# Side-chain changes in a minibinder against a DUF5655 protein

The target is a DUF5655 domain-containing protein from Desulfobacterales, possibly just one domain of it. Its site combines a hydrophobic patch with charged neighbors on helices, loops and a strand. All structures and binding effects here, however plausible, are computed rather than measured.

Target sequence: MPLYEYIDQFQKALERLLDFGLTESFDFKQEIRPGKQAAINAEVFLINETILYIRAYITAKYKISLLSYAFQYQNKNGKLIFRYDNATHKPPLGFKEHKHLGNGEIIEASSPEPKHLIDEIIESFC

Starting binder, 81 residues: MSALERYVNQEIRAILQLEGKAEIARRVIGLIKALKDVPREEKEEVARLFERAVEEYRDDPDGREKLEAARDFYRYVIDRQ

The binder meets the target through helices 2 and 4. The target's patch includes Phe20, Leu22, Ile47, Ile122, Phe125 and Cys126, with Arg16, Asp19, Glu24, Asp119 and Glu123 nearby. Every change below is in the binder and is made on the best design so far, initially the starting design.

## Trial 1: Ala25 to Phe, Arg26 to Ser, Tyr76 to Ile

Under these changes, the interface is predicted to become much weaker. Beforehand, Ala25 and Arg26 on helix 2 lie by the target's Ile47, while Tyr76 on helix 4 hydrogen-bonds to the target's Arg16 and Asp119 and rests against Phe20 and Ile122. The variant has no reliable pose. Ile lacks Tyr's ring and hydroxyl, but crowding at 25 or shortening at 26 could also matter.

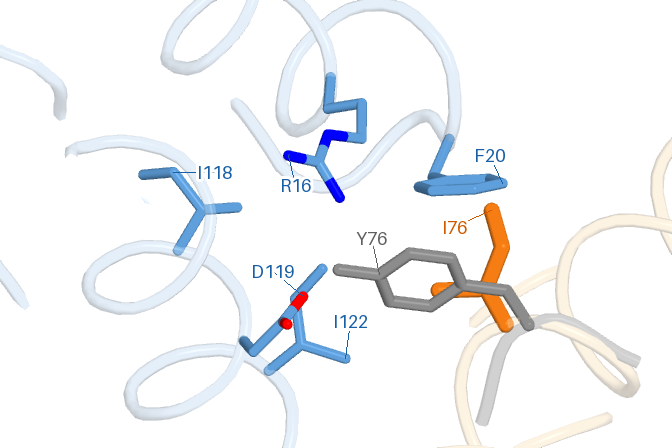
Tyr76 to Ile, laid onto the earlier pose, with the old side chain gray, the new one orange, and target residues including Arg16, Phe20 and Asp119 blue. Only one of the repeated predictions is pictured each time, with dashes for its possible hydrogen bonds; a bond that most other predictions lack is treated as absent in the text.

## Trial 2: Tyr76 to Phe, Arg80 to Gln

When you put this pair into the binder, predicted affinity falls. Phe76 keeps the ring's packing but loses both hydrogen bonds. Further along helix 4, Gln80 escapes the like charge of the target's Arg16 but trades a salt bridge with Asp119 for a hydrogen bond. Either polar loss could contribute.

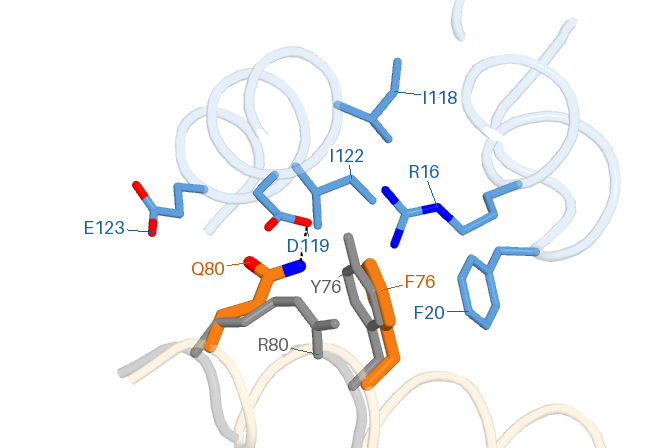
Tyr76 to Phe and Arg80 to Gln, with the target's Arg16, Phe20 and Asp119.

## Trial 3: Ile32 to Leu, Ala70 to Met, Phe73 to Tyr

Relative to the best design so far, these changes seem to disfavor the modelled complex. Position 32 still touches the target's Cys126, and position 70 makes no lasting contact either way. On helix 4, Phe73 sits against the target's Phe20, Leu22 and Ile122; Tyr73 loses Ile122. A hydroxyl may suit this oily surface poorly.

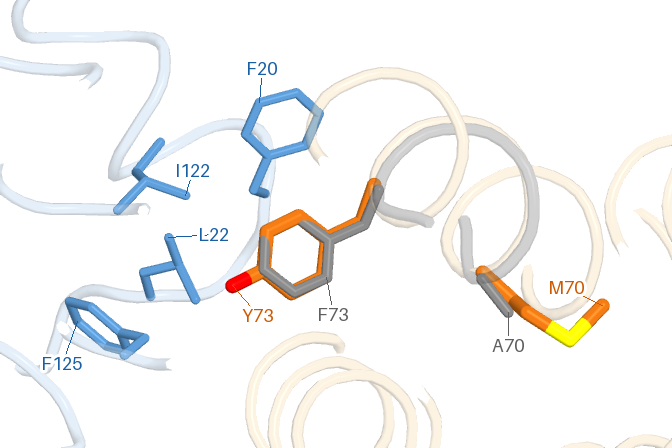
Phe73 to Tyr and Ala70 to Met, with the target's Phe20, Leu22 and Ile122.

## Trial 4: Lys21 to Arg, Tyr76 to Lys

Consider this pair: against the best design so far, computed affinity is sharply lowered. Lys21 on helix 2 had hydrogen-bonded to the backbone of the target's Asp19, as Arg could in principle. Lys76 replaces a ring with a positive charge near the target's Arg16, a plausible liability, though no dependable pose confirms it.

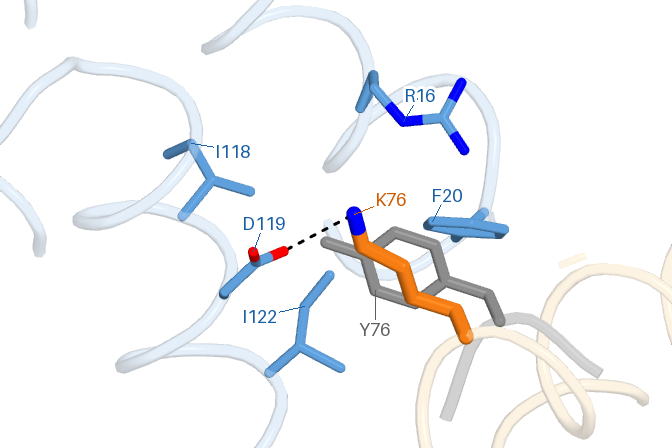
Tyr76 to Lys, with the target's Arg16, Phe20 and Asp119.

## Trial 5: Lys21 to Tyr, Ala22 to Leu, Arg80 to Lys

This variant is predicted to be far less able to bind the target, and its placement is uncertain. Tyr21 removes the amine that reached the target's Asp19 backbone, Leu22 adds bulk where Ala only grazed Gly21 and Ile47, and Lys80 keeps a positive charge with less reach. Their effects cannot be separated.

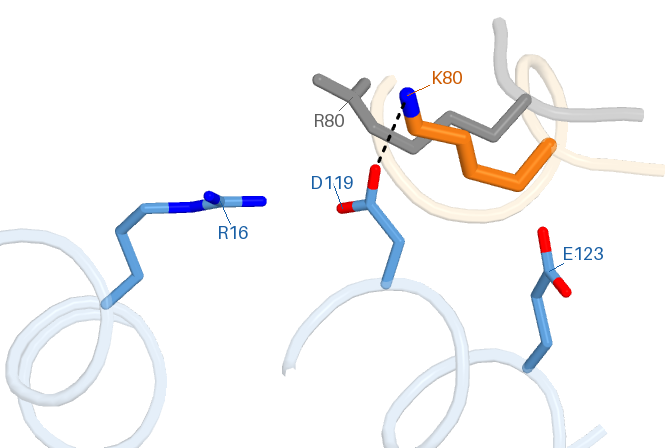
Arg80 to Lys, with the target's Arg16, Asp119 and Glu123.

## Trial 6: Ala22 to Lys, Arg80 to Phe

If these changes go ahead, the best design so far is expected to be outperformed. Lys22 forms a salt bridge with the target's Glu24 and lies against Ile47, and the binder's Arg26 now pairs with Glu24 too. Phe80 gives up the Asp119 salt bridge, but removes the charge beside Arg16 and covers Asp119, Ile122 and Glu123. The binder's Val77 loosens from Cys126. Either change could supply the gain, and both are carried forward.

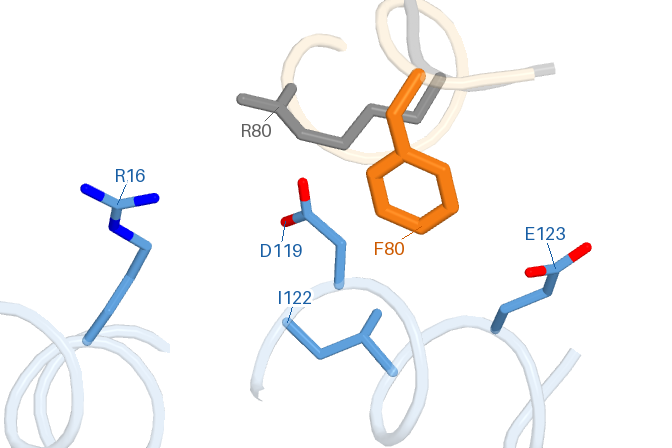
Arg80 to Phe, with the target's Arg16, Asp119, Ile122 and Glu123.

## Trial 7: Lys21 to Pro, Lys22 to Ala, Val77 to Ile

Under these changes, the modelled interface becomes much weaker. Pro21 loses the hydrogen bond to the target's Asp19 and may strain its helix, while Ala22 forfeits the Glu24 salt bridge and most contact with Ile47. Ile77 reaches Cys126, but the binder's Phe80 slips off Ile122. The lost polar contacts probably outweigh the new packing.

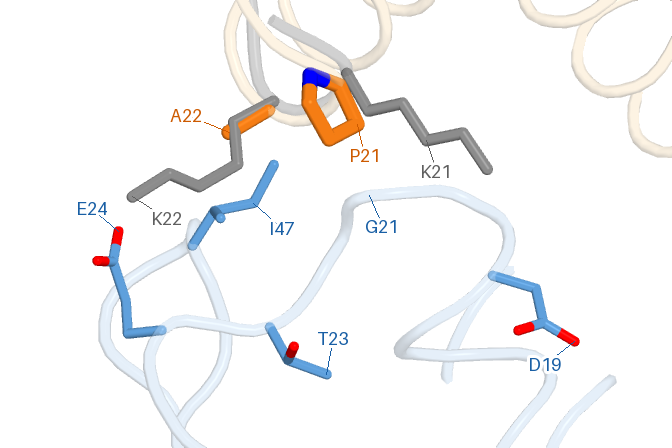
Lys22 to Ala and Lys21 to Pro, with the target's Asp19, Glu24 and Ile47.

## Trial 8: Ile29 to Val, Tyr76 to Leu

When you put these into the binder, predicted affinity falls steeply. Ile29 on helix 2 had rested on the target's Phe125, and Val is a carbon shorter. Leu76 is hydrophobic but cannot keep Tyr's hydrogen bond to Asp119. No trustworthy pose emerges, so poorer filling of the patch is only an inference.

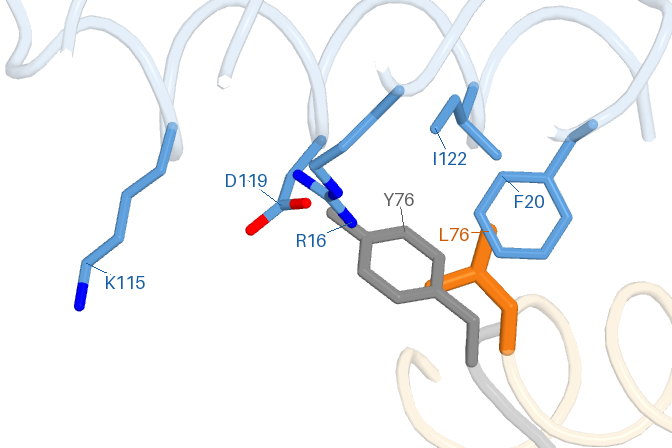
Tyr76 to Leu, with the target's Arg16, Phe20, Asp119 and Ile122.

## Trial 9: Lys22 to Arg, Phe73 to Trp

Relative to the best design so far, this pair seems to strongly disfavor the computed complex, which no longer settles into a clear arrangement. Arg22 retains the charge that paired with the target's Glu24. Trp73 may be too large for Phe's place against Phe20, Leu22 and Ile122, although Arg's different shape could also contribute.

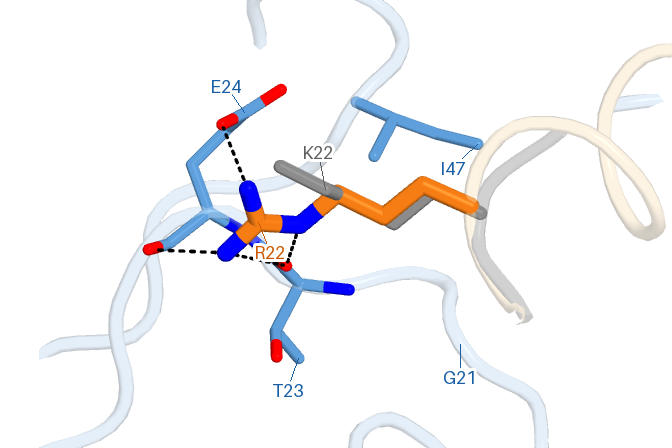
Lys22 to Arg, with the target's Glu24 and Ile47.

## Trial 10: Ile29 to Phe, Phe80 to Tyr

Consider these two changes: predicted affinity is greatly lowered from the best design so far. Phe29 puts a ring where Ile met the target's Phe125, and Tyr80 adds a hydroxyl to the ring lying over Asp119, Ile122 and Glu123. Crowding is possible at either position, but the pose is too uncertain to tell.

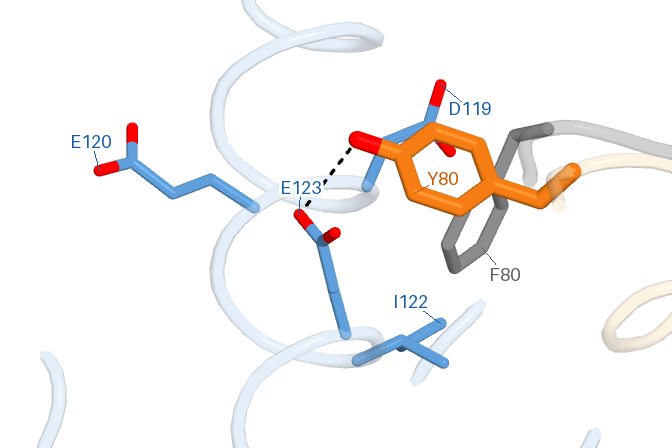
Phe80 to Tyr, with the target's Asp119, Ile122 and Glu123.

## Trial 11: Lys22 to Leu, Phe73 to Ile, Tyr76 to Ile

This variant is thought, from the prediction, to be far less able to bind, and it finds no convincing pose. Leu22 cannot pair with the target's Glu24, and both rings that covered Phe20 and Ile122 become shorter, branched side chains. Hydrophobicity alone appears insufficient across these positions.

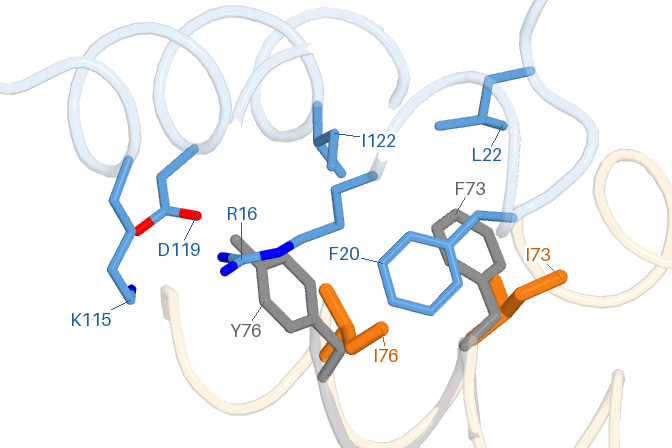
Tyr76 to Ile and Phe73 to Ile, laid onto the earlier pose, with the target's Phe20, Leu22, Asp119 and Ile122.

## Trial 12: Lys22 to Asp, Phe73 to Trp

If this pair goes ahead, the best design so far is expected to remain much the better binder. Asp22 puts a negative charge where Lys paired with the target's Glu24, inviting repulsion. The pose is unresolved, as in trial 9, which raises suspicion of the shared Trp73 without isolating it.

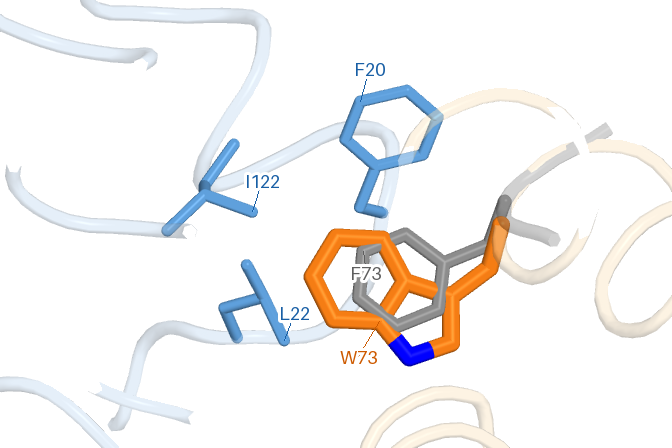
Phe73 to Trp, with the target's Phe20, Leu22 and Ile122.

## Trial 13: Lys22 to Thr, Phe73 to His

Under these changes, the interface is predicted to become far weaker, with no dependable placement. Thr22 lacks the charge and length that served the target's Glu24 and Ile47. His73 keeps a ring, but a smaller, polar one that probably suits the hydrophobic patch less well.

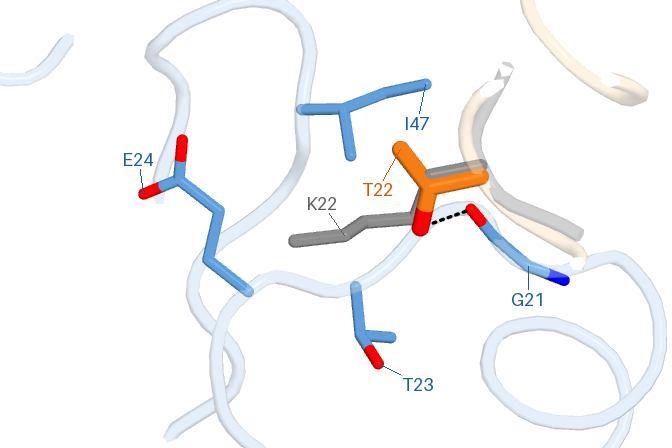
Lys22 to Thr, with the target's Glu24 and Ile47.

## Trial 14: Lys33 to Ile, Phe73 to Trp, Tyr76 to Lys

When you put these three into the binder, computed affinity drops sharply. Lys33 on helix 2 had lain against the target's Cys126, which Ile might not reach. Trp73 and Lys76 bring bulk and charge to the surface around Phe20. Without a reliable pose, the loss cannot be apportioned.

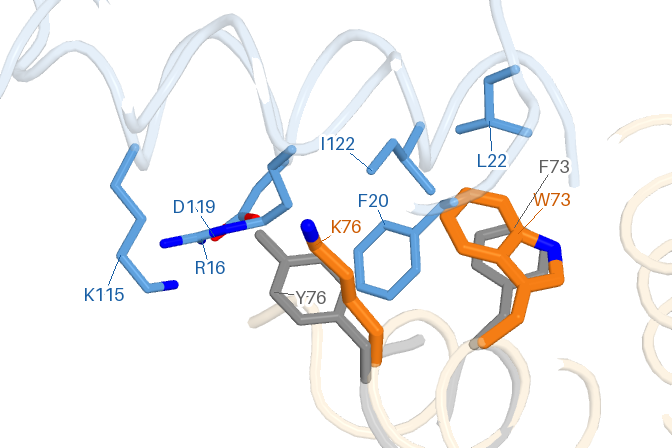
Tyr76 to Lys and Phe73 to Trp, laid onto the earlier pose, with the target's Arg16, Phe20, Leu22 and Ile122.

## Trial 15: Gly30 to Arg, Phe80 to Ser

Relative to the best design so far, this pair seems to leave predicted complex formation about unaffected. Position 30 on helix 2 makes no lasting target contact either way. Ser80 only brushes the target's Asp119, giving up Phe's broader packing. That packing may be dispensable, or Arg30 may compensate, perhaps by steadying its helix. Neither change is kept.

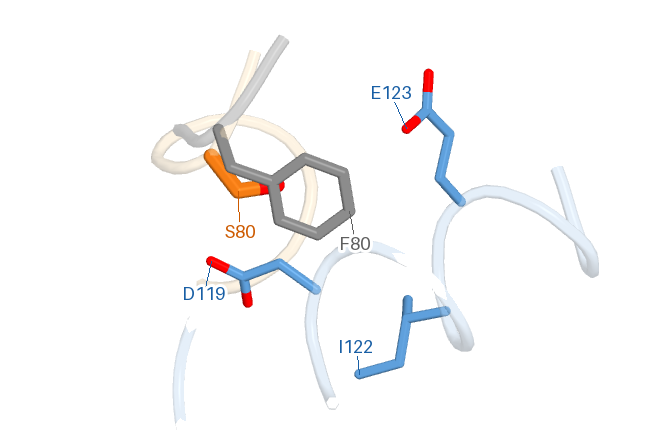
Phe80 to Ser, with the target's Asp119, Ile122 and Glu123.

## Trial 16: Asp37 to Glu, Val77 to Tyr

Consider this pair: against the best design so far, predicted affinity is raised. Loop position 37 stays clear of the target. Val77 had only grazed the target's Ile122 and Cys126, whereas Tyr77 lies against Glu123 and Cys126 and hydrogen-bonds to Glu123. The binder's Lys36 gains a hydrogen bond to the Cys126 backbone, and its Gln81 gains one to Glu123. Tyr's reach is the likelier explanation, though it is not tested alone. Both changes are carried forward.

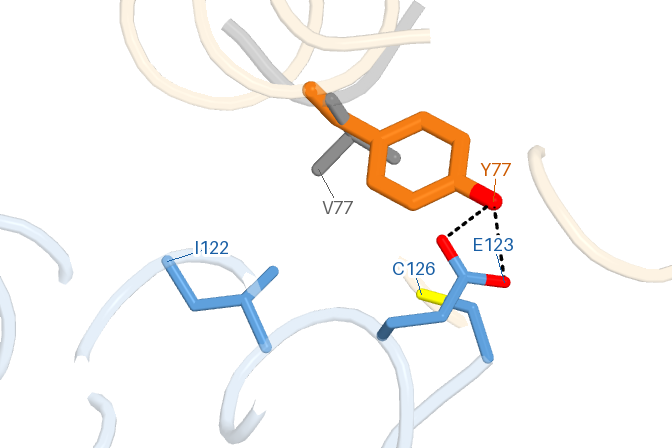
Val77 to Tyr, with the target's Ile122, Glu123 and Cys126.

## Trial 17: Phe73 to Tyr, Phe80 to Tyr

This variant is predicted to be much less able to bind the target, and its pose is uncertain. Each change adds a hydroxyl to a ring that touched the target's Ile122. Burying a hydroxyl without a partner is costly, which could fit this result and trials 3 and 10, though neither change appears alone.

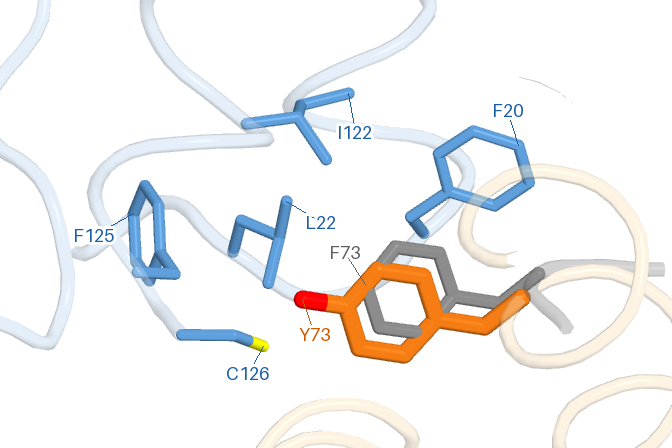
Phe73 to Tyr, with the target's Phe20, Leu22 and Ile122.

## Trial 18: Glu42 to Asn, Asp72 to Asn, Ile78 to Val

If these changes go ahead, the best design so far is predicted to be outperformed. Positions 42 on helix 3 and 78 on helix 4 make no lasting target contact, and Asn72 grazes the target's Phe20 as Asp did. The binder's Ala25 now packs against Gly21, while Tyr77 loses its hydrogen bond to Glu123. These contacts do not clearly explain the gain, although removing two negative charges might help near an acidic site. All three changes are kept.

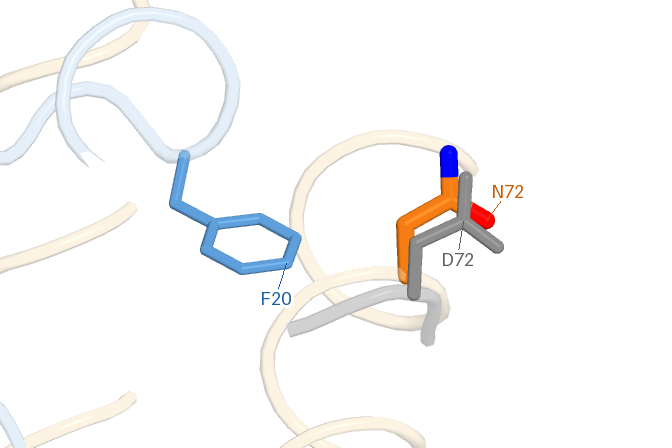
Asp72 to Asn, with the target's Phe20.

## The overall best design

The best design combines the changes of trials 6, 16 and 18. It is predicted to bind far better than the starting design, with a confidently modelled interface.

Final binder: MSALERYVNQEIRAILQLEGKKEIARRVIGLIKALKEVPRENKEEVARLFERAVEEYRDDPDGREKLEAARNFYRYYVDFQ

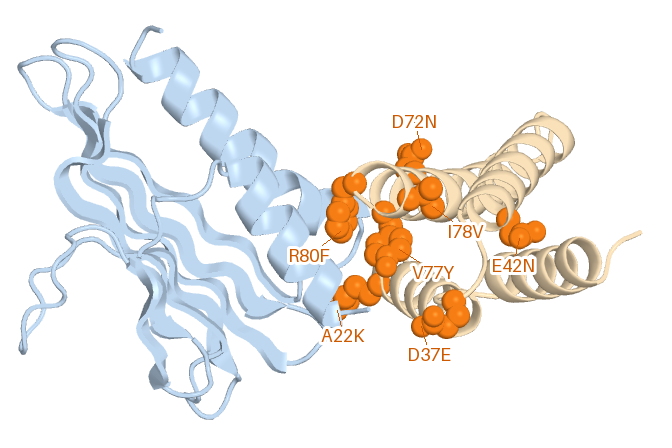
The whole final complex, with the target pale blue, the binder pale orange, and side chains that differ from the start as orange spheres.

## What this target wants from a binder

The predictions favor two aromatic residues at the center of the binder's interface: Phe73 against the target's Phe20, Leu22 and Ile122, and Tyr76, whose ring shares that patch while its hydroxyl reaches Asp119. Every variant replacing either has lower predicted affinity, though always alongside other changes.

On helix 2, they favor long, positive side chains: Lys21 toward the target's Asp19 backbone, and Lys22 and Arg26 toward Glu24 and Ile47. The binder's Ala25 fits close to Gly21, and its Ile29 meets Phe125. Around the target's Cys126, the favored design places Ile32, Lys33, Lys36 and the large ring of Tyr77, with Gln81 reaching Glu123. Position 80 is less clear-cut: Phe is retained, but a variant with Ser does about as well.

The predictions argue against larger, polar or non-aromatic replacements at 73, losing the ring or hydroxyl at 76, and removing the positive charges at 21 and 22. More tentatively, they also disfavor resizing Ile29 or placing Tyr at 80.